The target is a nucleotidyltransferase from Gammaproteobacteria.

Target sequence: MNANPDRWKQRLQNLIKAQQRLKRACAQESYSELELAGLVQTFEFSFELTWKTLKDLLEFEGFDVASPRSVFRTALEAKHLSSEQCEIMLEALIKRNLLAHTYDESNVLEAQSLILESFSPVIEQITQSLESKSLETKH

Starting nanobody (VHH) binder, numbered sequentially along the chain: QLQLVESGGGLVQAGGSMRLSCAASGFSGIAAMGWHRQAPGKQRELVAKIALLFTTYDDSVKGRFTISRDNTKNTVYLQMNSLKVEDTAVYYCAATQYANGTKLDYWGQGTQVTVSS

The two are predicted to dock like this:
Amino acid sequence: MNANPDRWKQRLQNLIKAQQRLKRACAQESYSELELAGLVQTFEFSFELTWKTLKDLLEFEGFDVASPRSVFRTALEAKHLSSEQCEIMLEALIKRNLLAHTYDESNVLEAQSLILESFSPVIEQITQSLESKSLETKH
Amino acid sequence: QLQLVESGGGLVQAGGSMRLSCAASGFSGIAAMGWHRQAPGKQRELVAKIALLFTTYDDSVKGRFTISRDNTKNTVYLQMNSLKVEDTAVYYCAATQYANGTKLDYWGQGTQVTVSS
């Protein structure tokens, strides 16, 4: 046994909680400027936990991955992501990095539509897929 | 004025195919477009939705229906294959726009799709 399978499953529990918070944050019909900042922060936290949970799973499976980009591409190769999910998460990486370096209202309003209509649903799909994998017994 | 114009509905035999189109006009930006359907006596339900890169399908149509979008024309298409009697419904085009942090949903008038056995 080369890796502790509990590491990725433990992080998955945190991802589940974060994804549920993100889903609730996305349920509003209207957002103030402060609420948009909260939405972005909640998305960034769920995004971090998503790629780090995938990283832990891939390391358990024997892959050597370090960056979010390499994690998403390797997760696609290992069939943990569909090509659509991988492309959307790579776009999410670009937007997360943009918001970290250049925070202005136009970027935040663009991020709102992307988070609500694309990133949050894909994070939910990935979380559900990882939950299913965690319930399987591998020997 | 903001407008969603649907076309392509009608009568088709089970096992057949049909393509719906919806053209959006007057929008300055569209975050997502899609199709919902409402069968008699039932609630309106999502069929398919397309945003930037993310596409969602109801489980009952996955593998049979394909949504696509022509962003240059703000037009969404629904290719429906292997149609079943259970697909009979009024199909509504929907578009979502965000304005100053507010989600705004727009609906077409609906088009009838009838699948005969």

All structures and binding outcomes described here are predicted by computation, and none is measured.

What Phe54Ser+Gly101Thr does to predicted binding is weaken it greatly. In the starting binder, Phe54 of CDR2 lies against target Ile88, Ser118, Pro121, Val122 and Gln125, while the backbone of Gly101 in CDR3 hydrogen bonds to target Tyr31 and Gln112. The mutant cannot be placed reliably on the target. Lost hydrophobic contact and a stiffer loop are both plausible causes, and this pair does not separate them.

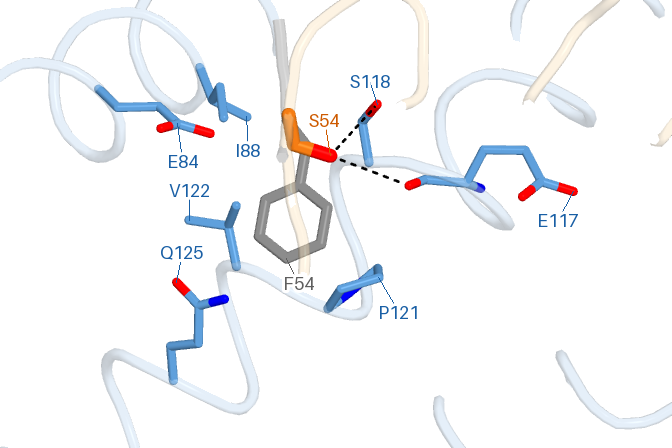
Binder Phe54Ser near target Ile88, Pro121 and Val122, with the old side chain in gray, the new one in orange and target residues in blue. Each close-up shows one of several predicted models, with close polar atoms joined by dashes; the description keeps to bonds found in a majority of the models.

The Phe54Leu mutant is predicted to bind more tightly than the starting design and becomes the running best. Leucine keeps the contacts with target Ile88, Ser118, Pro121 and Val122 but gives up Gln125. Binder Leu53 trades target Glu87 for Glu91, Leu114 and Ser118, and binder Ala32 eases away from target Glu117. A smaller hydrophobic side chain may let CDR2 settle better against the helices.

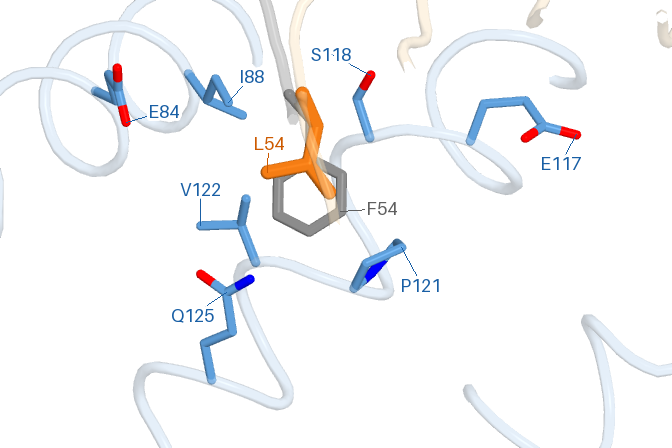
Binder Phe54Leu with target Ile88, Ser118, Pro121, Val122 and Gln125.

The Tyr98Asn replacement sharply reduces predicted affinity for the target. Binder Tyr98, in CDR3, lies along target Gln112, Ser113, Leu116 and Glu117 and hydrogen bonds to the last of these. With asparagine, no dependable complex emerges. The short amide probably cannot supply the reach or the broad surface of the aromatic ring.

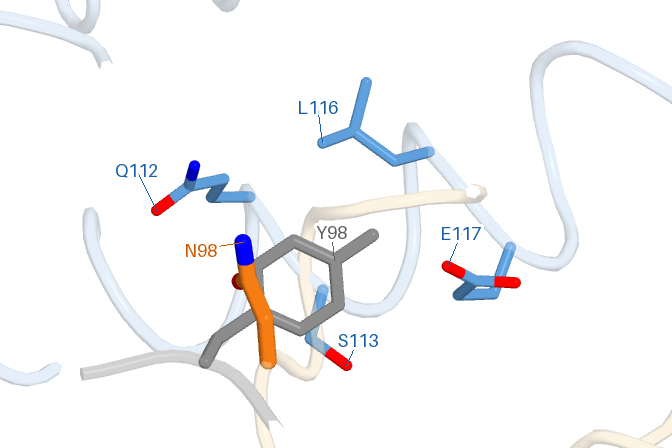
Binder Tyr98Asn, overlaid on the earlier design's pose, with target Gln112, Ser113, Leu116 and Glu117.

The binder with Ala51Tyr is a far weaker predicted hit than the running best. Its CDR2 alanine touches only target Glu117, whereas tyrosine also reaches Ser113, Leu114 and Ser118 and hydrogen bonds to Ser113. Binder Leu53, however, loses target Glu91, Leu114 and Ser118 and returns to Glu87. The large ring appears to make its contacts by displacing a neighbour.

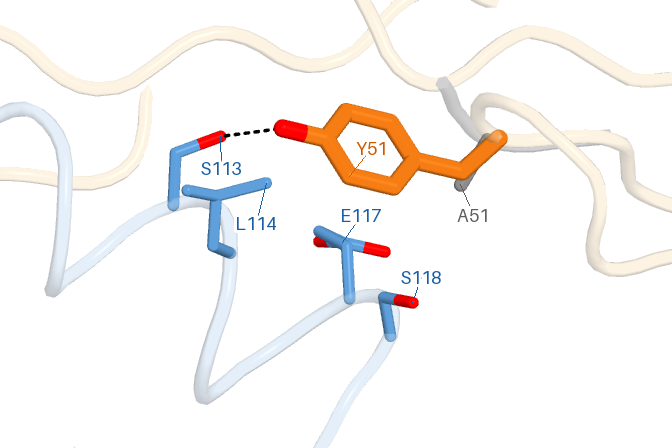
Binder Ala51Tyr with target Ser113, Leu114, Glu117 and Ser118.

The computed verdict on Lys49Thr is greatly reduced binding. Binder Lys49, in CDR2, forms a salt bridge with target Glu117, and the mutant has no well-defined binding mode. Threonine is short and uncharged, so the result suggests that this carboxylate needs a positive partner within reach.

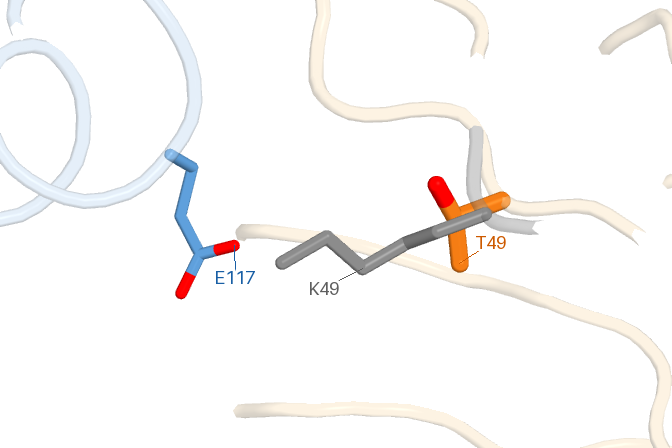
Binder Lys49Thr beside target Glu117.

Leu54Asp is predicted to weaken binding severely. Binder Leu54 covers target Ile88, Ser118, Pro121 and Val122, but with aspartate the binder's position becomes uncertain. The two side chains are similar in size, which points to the cost of burying a charge against a mostly nonpolar patch.

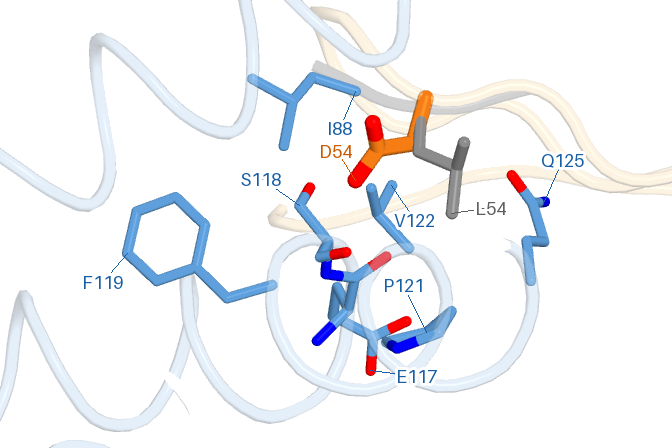
Binder Leu54Asp, overlaid on the earlier design's pose, with target Ile88, Ser118, Pro121 and Val122.

The Lys103Arg mutant is expected to bind about as well as the running best, which keeps its lysine. Either residue at this CDR3 position rests against target Glu29 and forms a backbone-to-backbone hydrogen bond with it. A main-chain interaction would reasonably tolerate the exchange of one long, positive side chain for another.

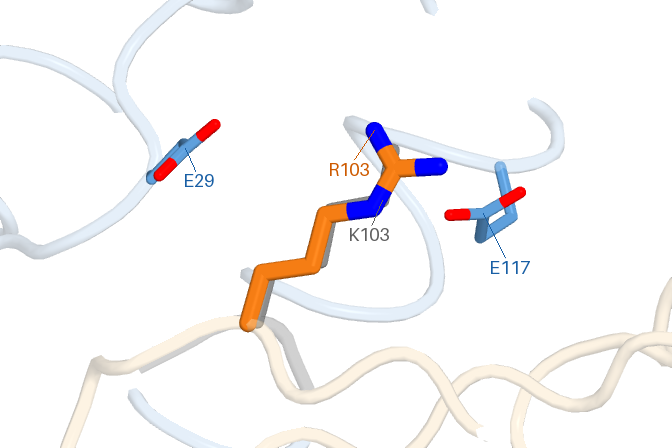
Binder Lys103Arg with target Glu29 and Glu117.

The Leu54Ile replacement strongly reduces modelled affinity. Isoleucine still meets target Ile88, Ser118 and Val122 but misses Pro121, and binder Leu53 loses target Ser118. These are small changes for so large an effect. Branching next to the backbone may fit poorly here, implying that shape matters as well as hydrophobicity.

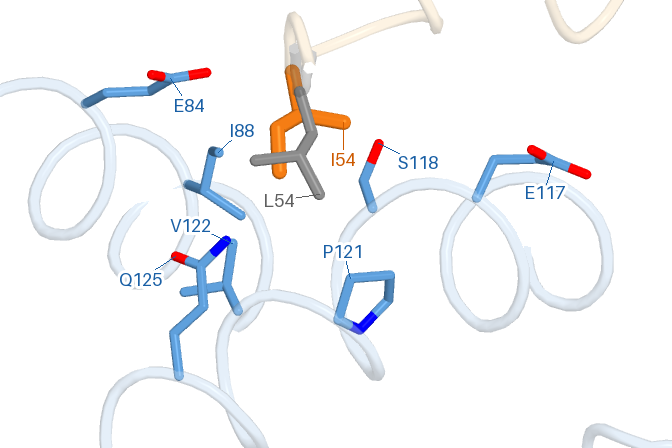
Binder Leu54Ile with target Ile88, Ser118, Pro121 and Val122.

The binder with Leu53Tyr is a stronger predicted hit and becomes the running best, with Leu54 retained. Like leucine, tyrosine at this CDR2 position contacts target Ile88, Glu91, Leu114, Ser118 and Phe119, and it adds a hydrogen bond to Glu91. A ring with a polar tip seems to suit a hydrophobic surface bordered by an acidic residue.

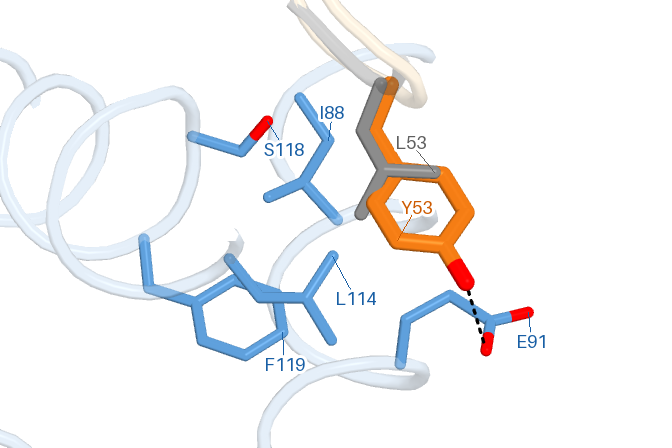
Binder Leu53Tyr with target Ile88, Glu91, Leu114, Ser118 and Phe119.

The verdict on Ala32Val is essentially unchanged predicted binding, and alanine stays. Binder Ala32, in CDR1, only grazes target Glu117, while valine rests against it. Binder Leu52 gains contact with target Leu114, and binder Lys103 loses its packing against target Glu29. Extra nonpolar bulk beside a carboxylate apparently offers little.

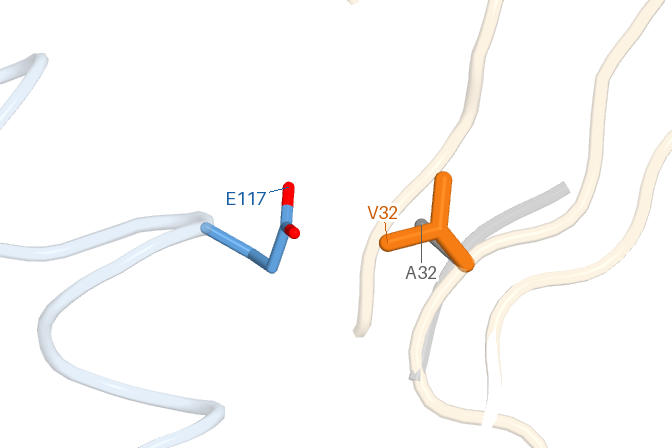
Binder Ala32Val beside target Glu117.

What Ala51Lys does to modelled binding is weaken it greatly. Binder Ala51 sits against target Glu117, so a lysine could in principle pair with the acid, yet no trustworthy arrangement of the two chains results. Together with Ala51Tyr, this suggests that the position has too little room for a large side chain, even one of complementary charge.

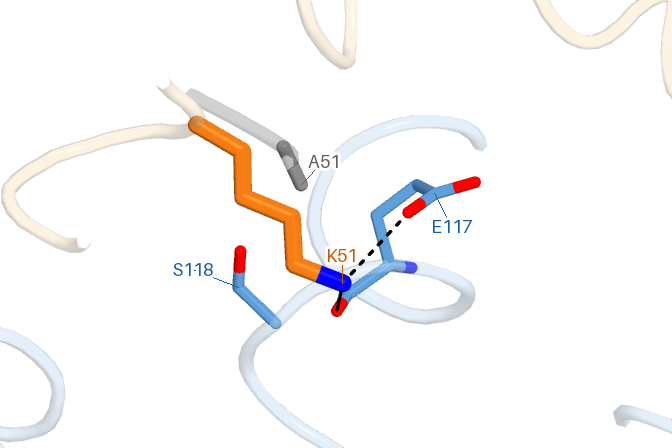
Binder Ala51Lys with target Glu117 and Ser118.

The Tyr53Val+Thr102Val mutant is predicted to bind more loosely than the running best. Binder Val53 touches only target Glu87 and Ile88, giving up the wider footprint of tyrosine and its hydrogen bond to Glu91. In CDR3, Val102 stays against target Ser30 but lacks the hydroxyl with which threonine bonds to it. Either loss, or both, could account for the decline.

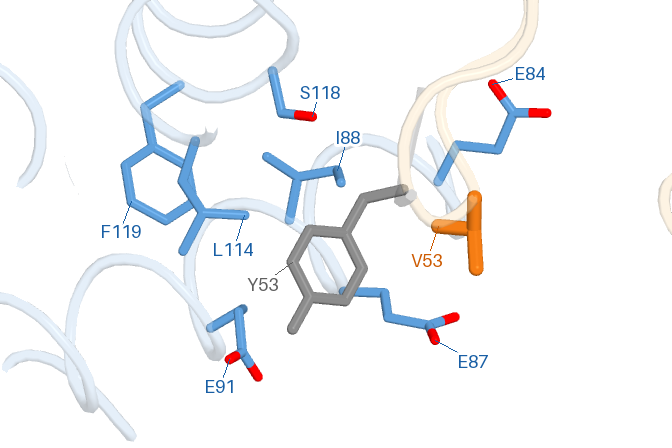
Binder Tyr53Val with target Glu87, Ile88, Glu91 and Leu114.

The Gly101Thr replacement reduces predicted affinity. Threonine preserves the backbone hydrogen bonds to target Tyr31 and Gln112 and adds both packing and another hydrogen bond with Tyr31, while binder Lys103 gains a salt bridge to target Glu117. The contacts do not explain the loss, although the loop may prefer the flexibility of glycine. The drop is milder than for Phe54Ser+Gly101Thr, suggesting that serine contributes there, though the backgrounds differ.

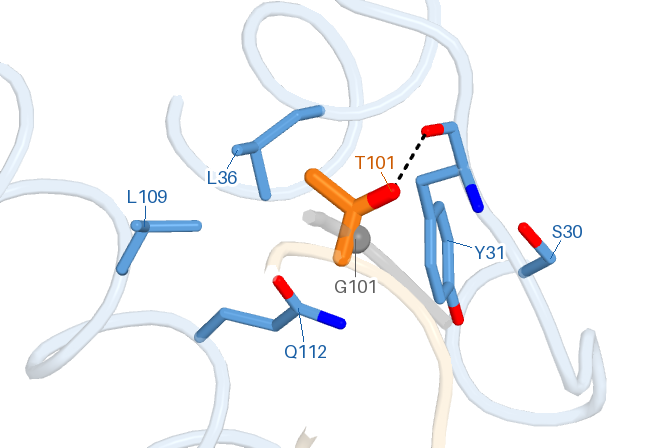
Binder Gly101Thr with target Ser30, Tyr31 and Gln112.

The binder with Thr96Arg+Ala99Leu is a stronger predicted hit, and both CDR3 replacements pass into the running best. Binder Thr96 scarcely reaches target Glu117, whereas arginine forms a salt bridge with it. Neither alanine nor leucine at position 99 makes lasting contact with the target. Binder Lys103 exchanges its packing against target Glu29 for Leu116 and gains hydrogen bonds to the backbone of target Cys26 and Gln28. The new charge pair is a plausible cause, but an effect of Leu99 on loop shape cannot be excluded.

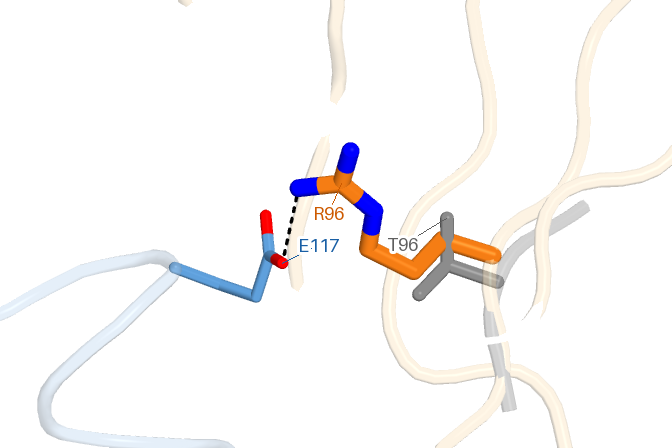
Binder Thr96Arg beside target Glu117.

The computed verdict on Tyr53Ser is roughly unchanged binding, so tyrosine is kept. Serine replaces the ring's contacts with a hydrogen bond to target Glu87. Binder Leu52 now meets target Ile88 and Ser118, and the backbone of binder Ala51 bonds to Ser118, while binder Lys103 releases target Cys26, Gln28 and Leu116. Neighbouring CDR2 residues appear to compensate for the missing ring.

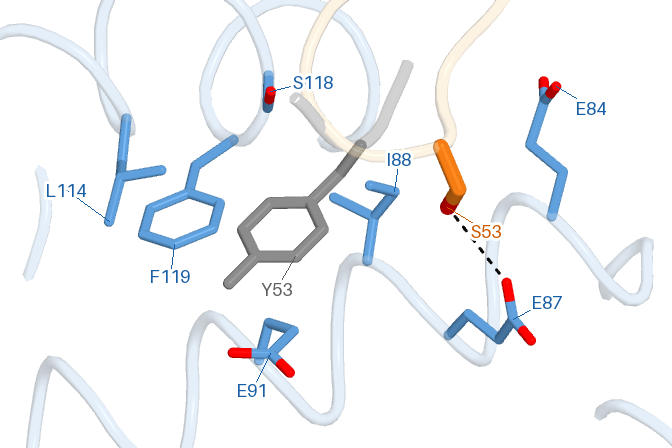
Binder Tyr53Ser with target Glu87, Ile88, Glu91 and Ser118.

Tyr53Thr leaves predicted binding much as it is and is not carried forward. Threonine touches target Glu87 in place of the surface that tyrosine covers. Binder Leu52 takes up target Ile88 and Glu91, binder Ala51 again bonds to target Ser118, and binder Lys103 loses the same contacts as with serine. This supports a second, comparable way of seating CDR2.

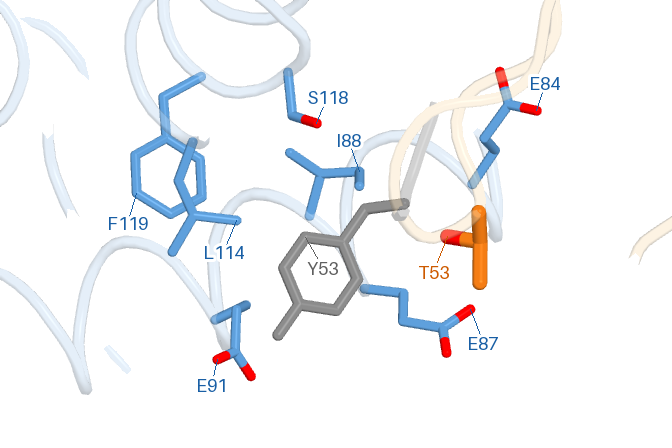
Binder Tyr53Thr with target Glu87, Ile88, Glu91 and Ser118.

The Tyr53Val+Lys103Arg mutant is expected to bind on par with the running best, which stands. Binder Val53 lies against target Glu84, Glu87 and Ile88, and binder Ala51 and Leu52 again pick up target Ser118 and Ile88, respectively. Arg103 loses the lysine's contacts with target Cys26, Gln28 and Leu116, but keeps the backbone bond to Glu29 and adds a salt bridge to it. The contrast with Tyr53Val+Thr102Val could reflect either the partner replacement or the presence of Arg96 and Leu99 in the binder.

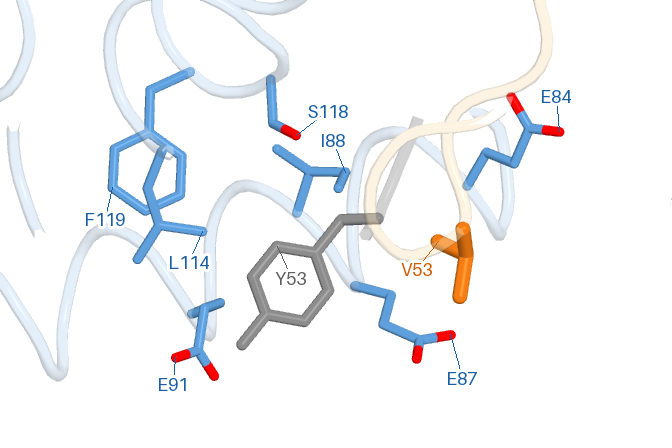
Binder Tyr53Val with target Glu84, Glu87 and Ile88.

The Ala51Gly+Tyr53Val replacements sharply reduce predicted affinity. Glycine loses the contact that binder Ala51 makes with target Glu117, and of the tyrosine's partners Val53 retains only target Ile88. No compensating contacts appear. Because Val53 is tolerated alongside Arg103, the missing methyl group or added flexibility at position 51 is a reasonable suspect, although Ala51Gly is not tested alone.

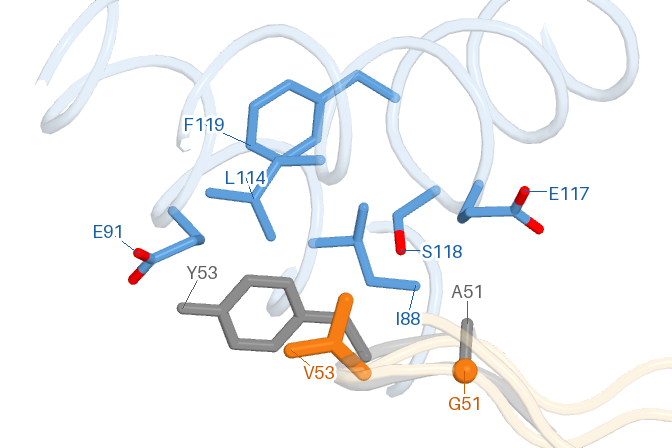
Binder Ala51Gly+Tyr53Val with target Ile88, Glu91, Glu117 and Ser118.

The best design overall carries Leu53Tyr+Phe54Leu+Thr96Arg+Ala99Leu. Its predicted binding is far better than that of the starting design, and its interface is modelled with confidence.

Final sequence: QLQLVESGGGLVQAGGSMRLSCAASGFSGIAAMGWHRQAPGKQRELVAKIALYLTTYDDSVKGRFTISRDNTKNTVYLQMNSLKVEDTAVYYCAARQYLNGTKLDYWGQGTQVTVSS

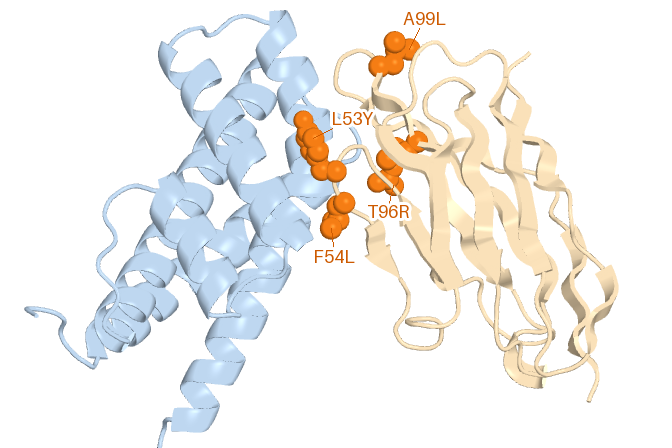
The whole final complex, with the target in pale blue, the binder in pale orange and side chains that differ from the start as orange spheres.

The predictions favor a binder that surrounds target Glu117 with positive charge and hydrogen bond donors. Binder Lys49 supplies a salt bridge, and Tyr98 provides a hydrogen bond and an aromatic face along the helix. Arg96 adds another salt bridge, although its benefit is seen only together with Leu99. Binder position 51, also against Glu117, does best as alanine.

On the nonpolar patch formed by target Ile88, Pro121 and Val122, the predictions favor leucine at binder position 54 over phenylalanine, and strongly over isoleucine or aspartate. Binder position 53 is more permissive: tyrosine improves on leucine and bonds to target Glu91, but serine and threonine do about as well once Arg96 and Leu99 are present. Binder Gly101, Thr102 and Lys103 hold the target loop from Glu29 to Tyr31, largely through backbone hydrogen bonds, and arginine is acceptable at 103.

The replacements to avoid in the binder are those that remove the charge at 49 or the ring at 98, add bulk at 51, put an acid or a beta-branched side chain at 54, or exchange Gly101 for threonine. Additional contacts alone do not ensure better predicted binding to this target.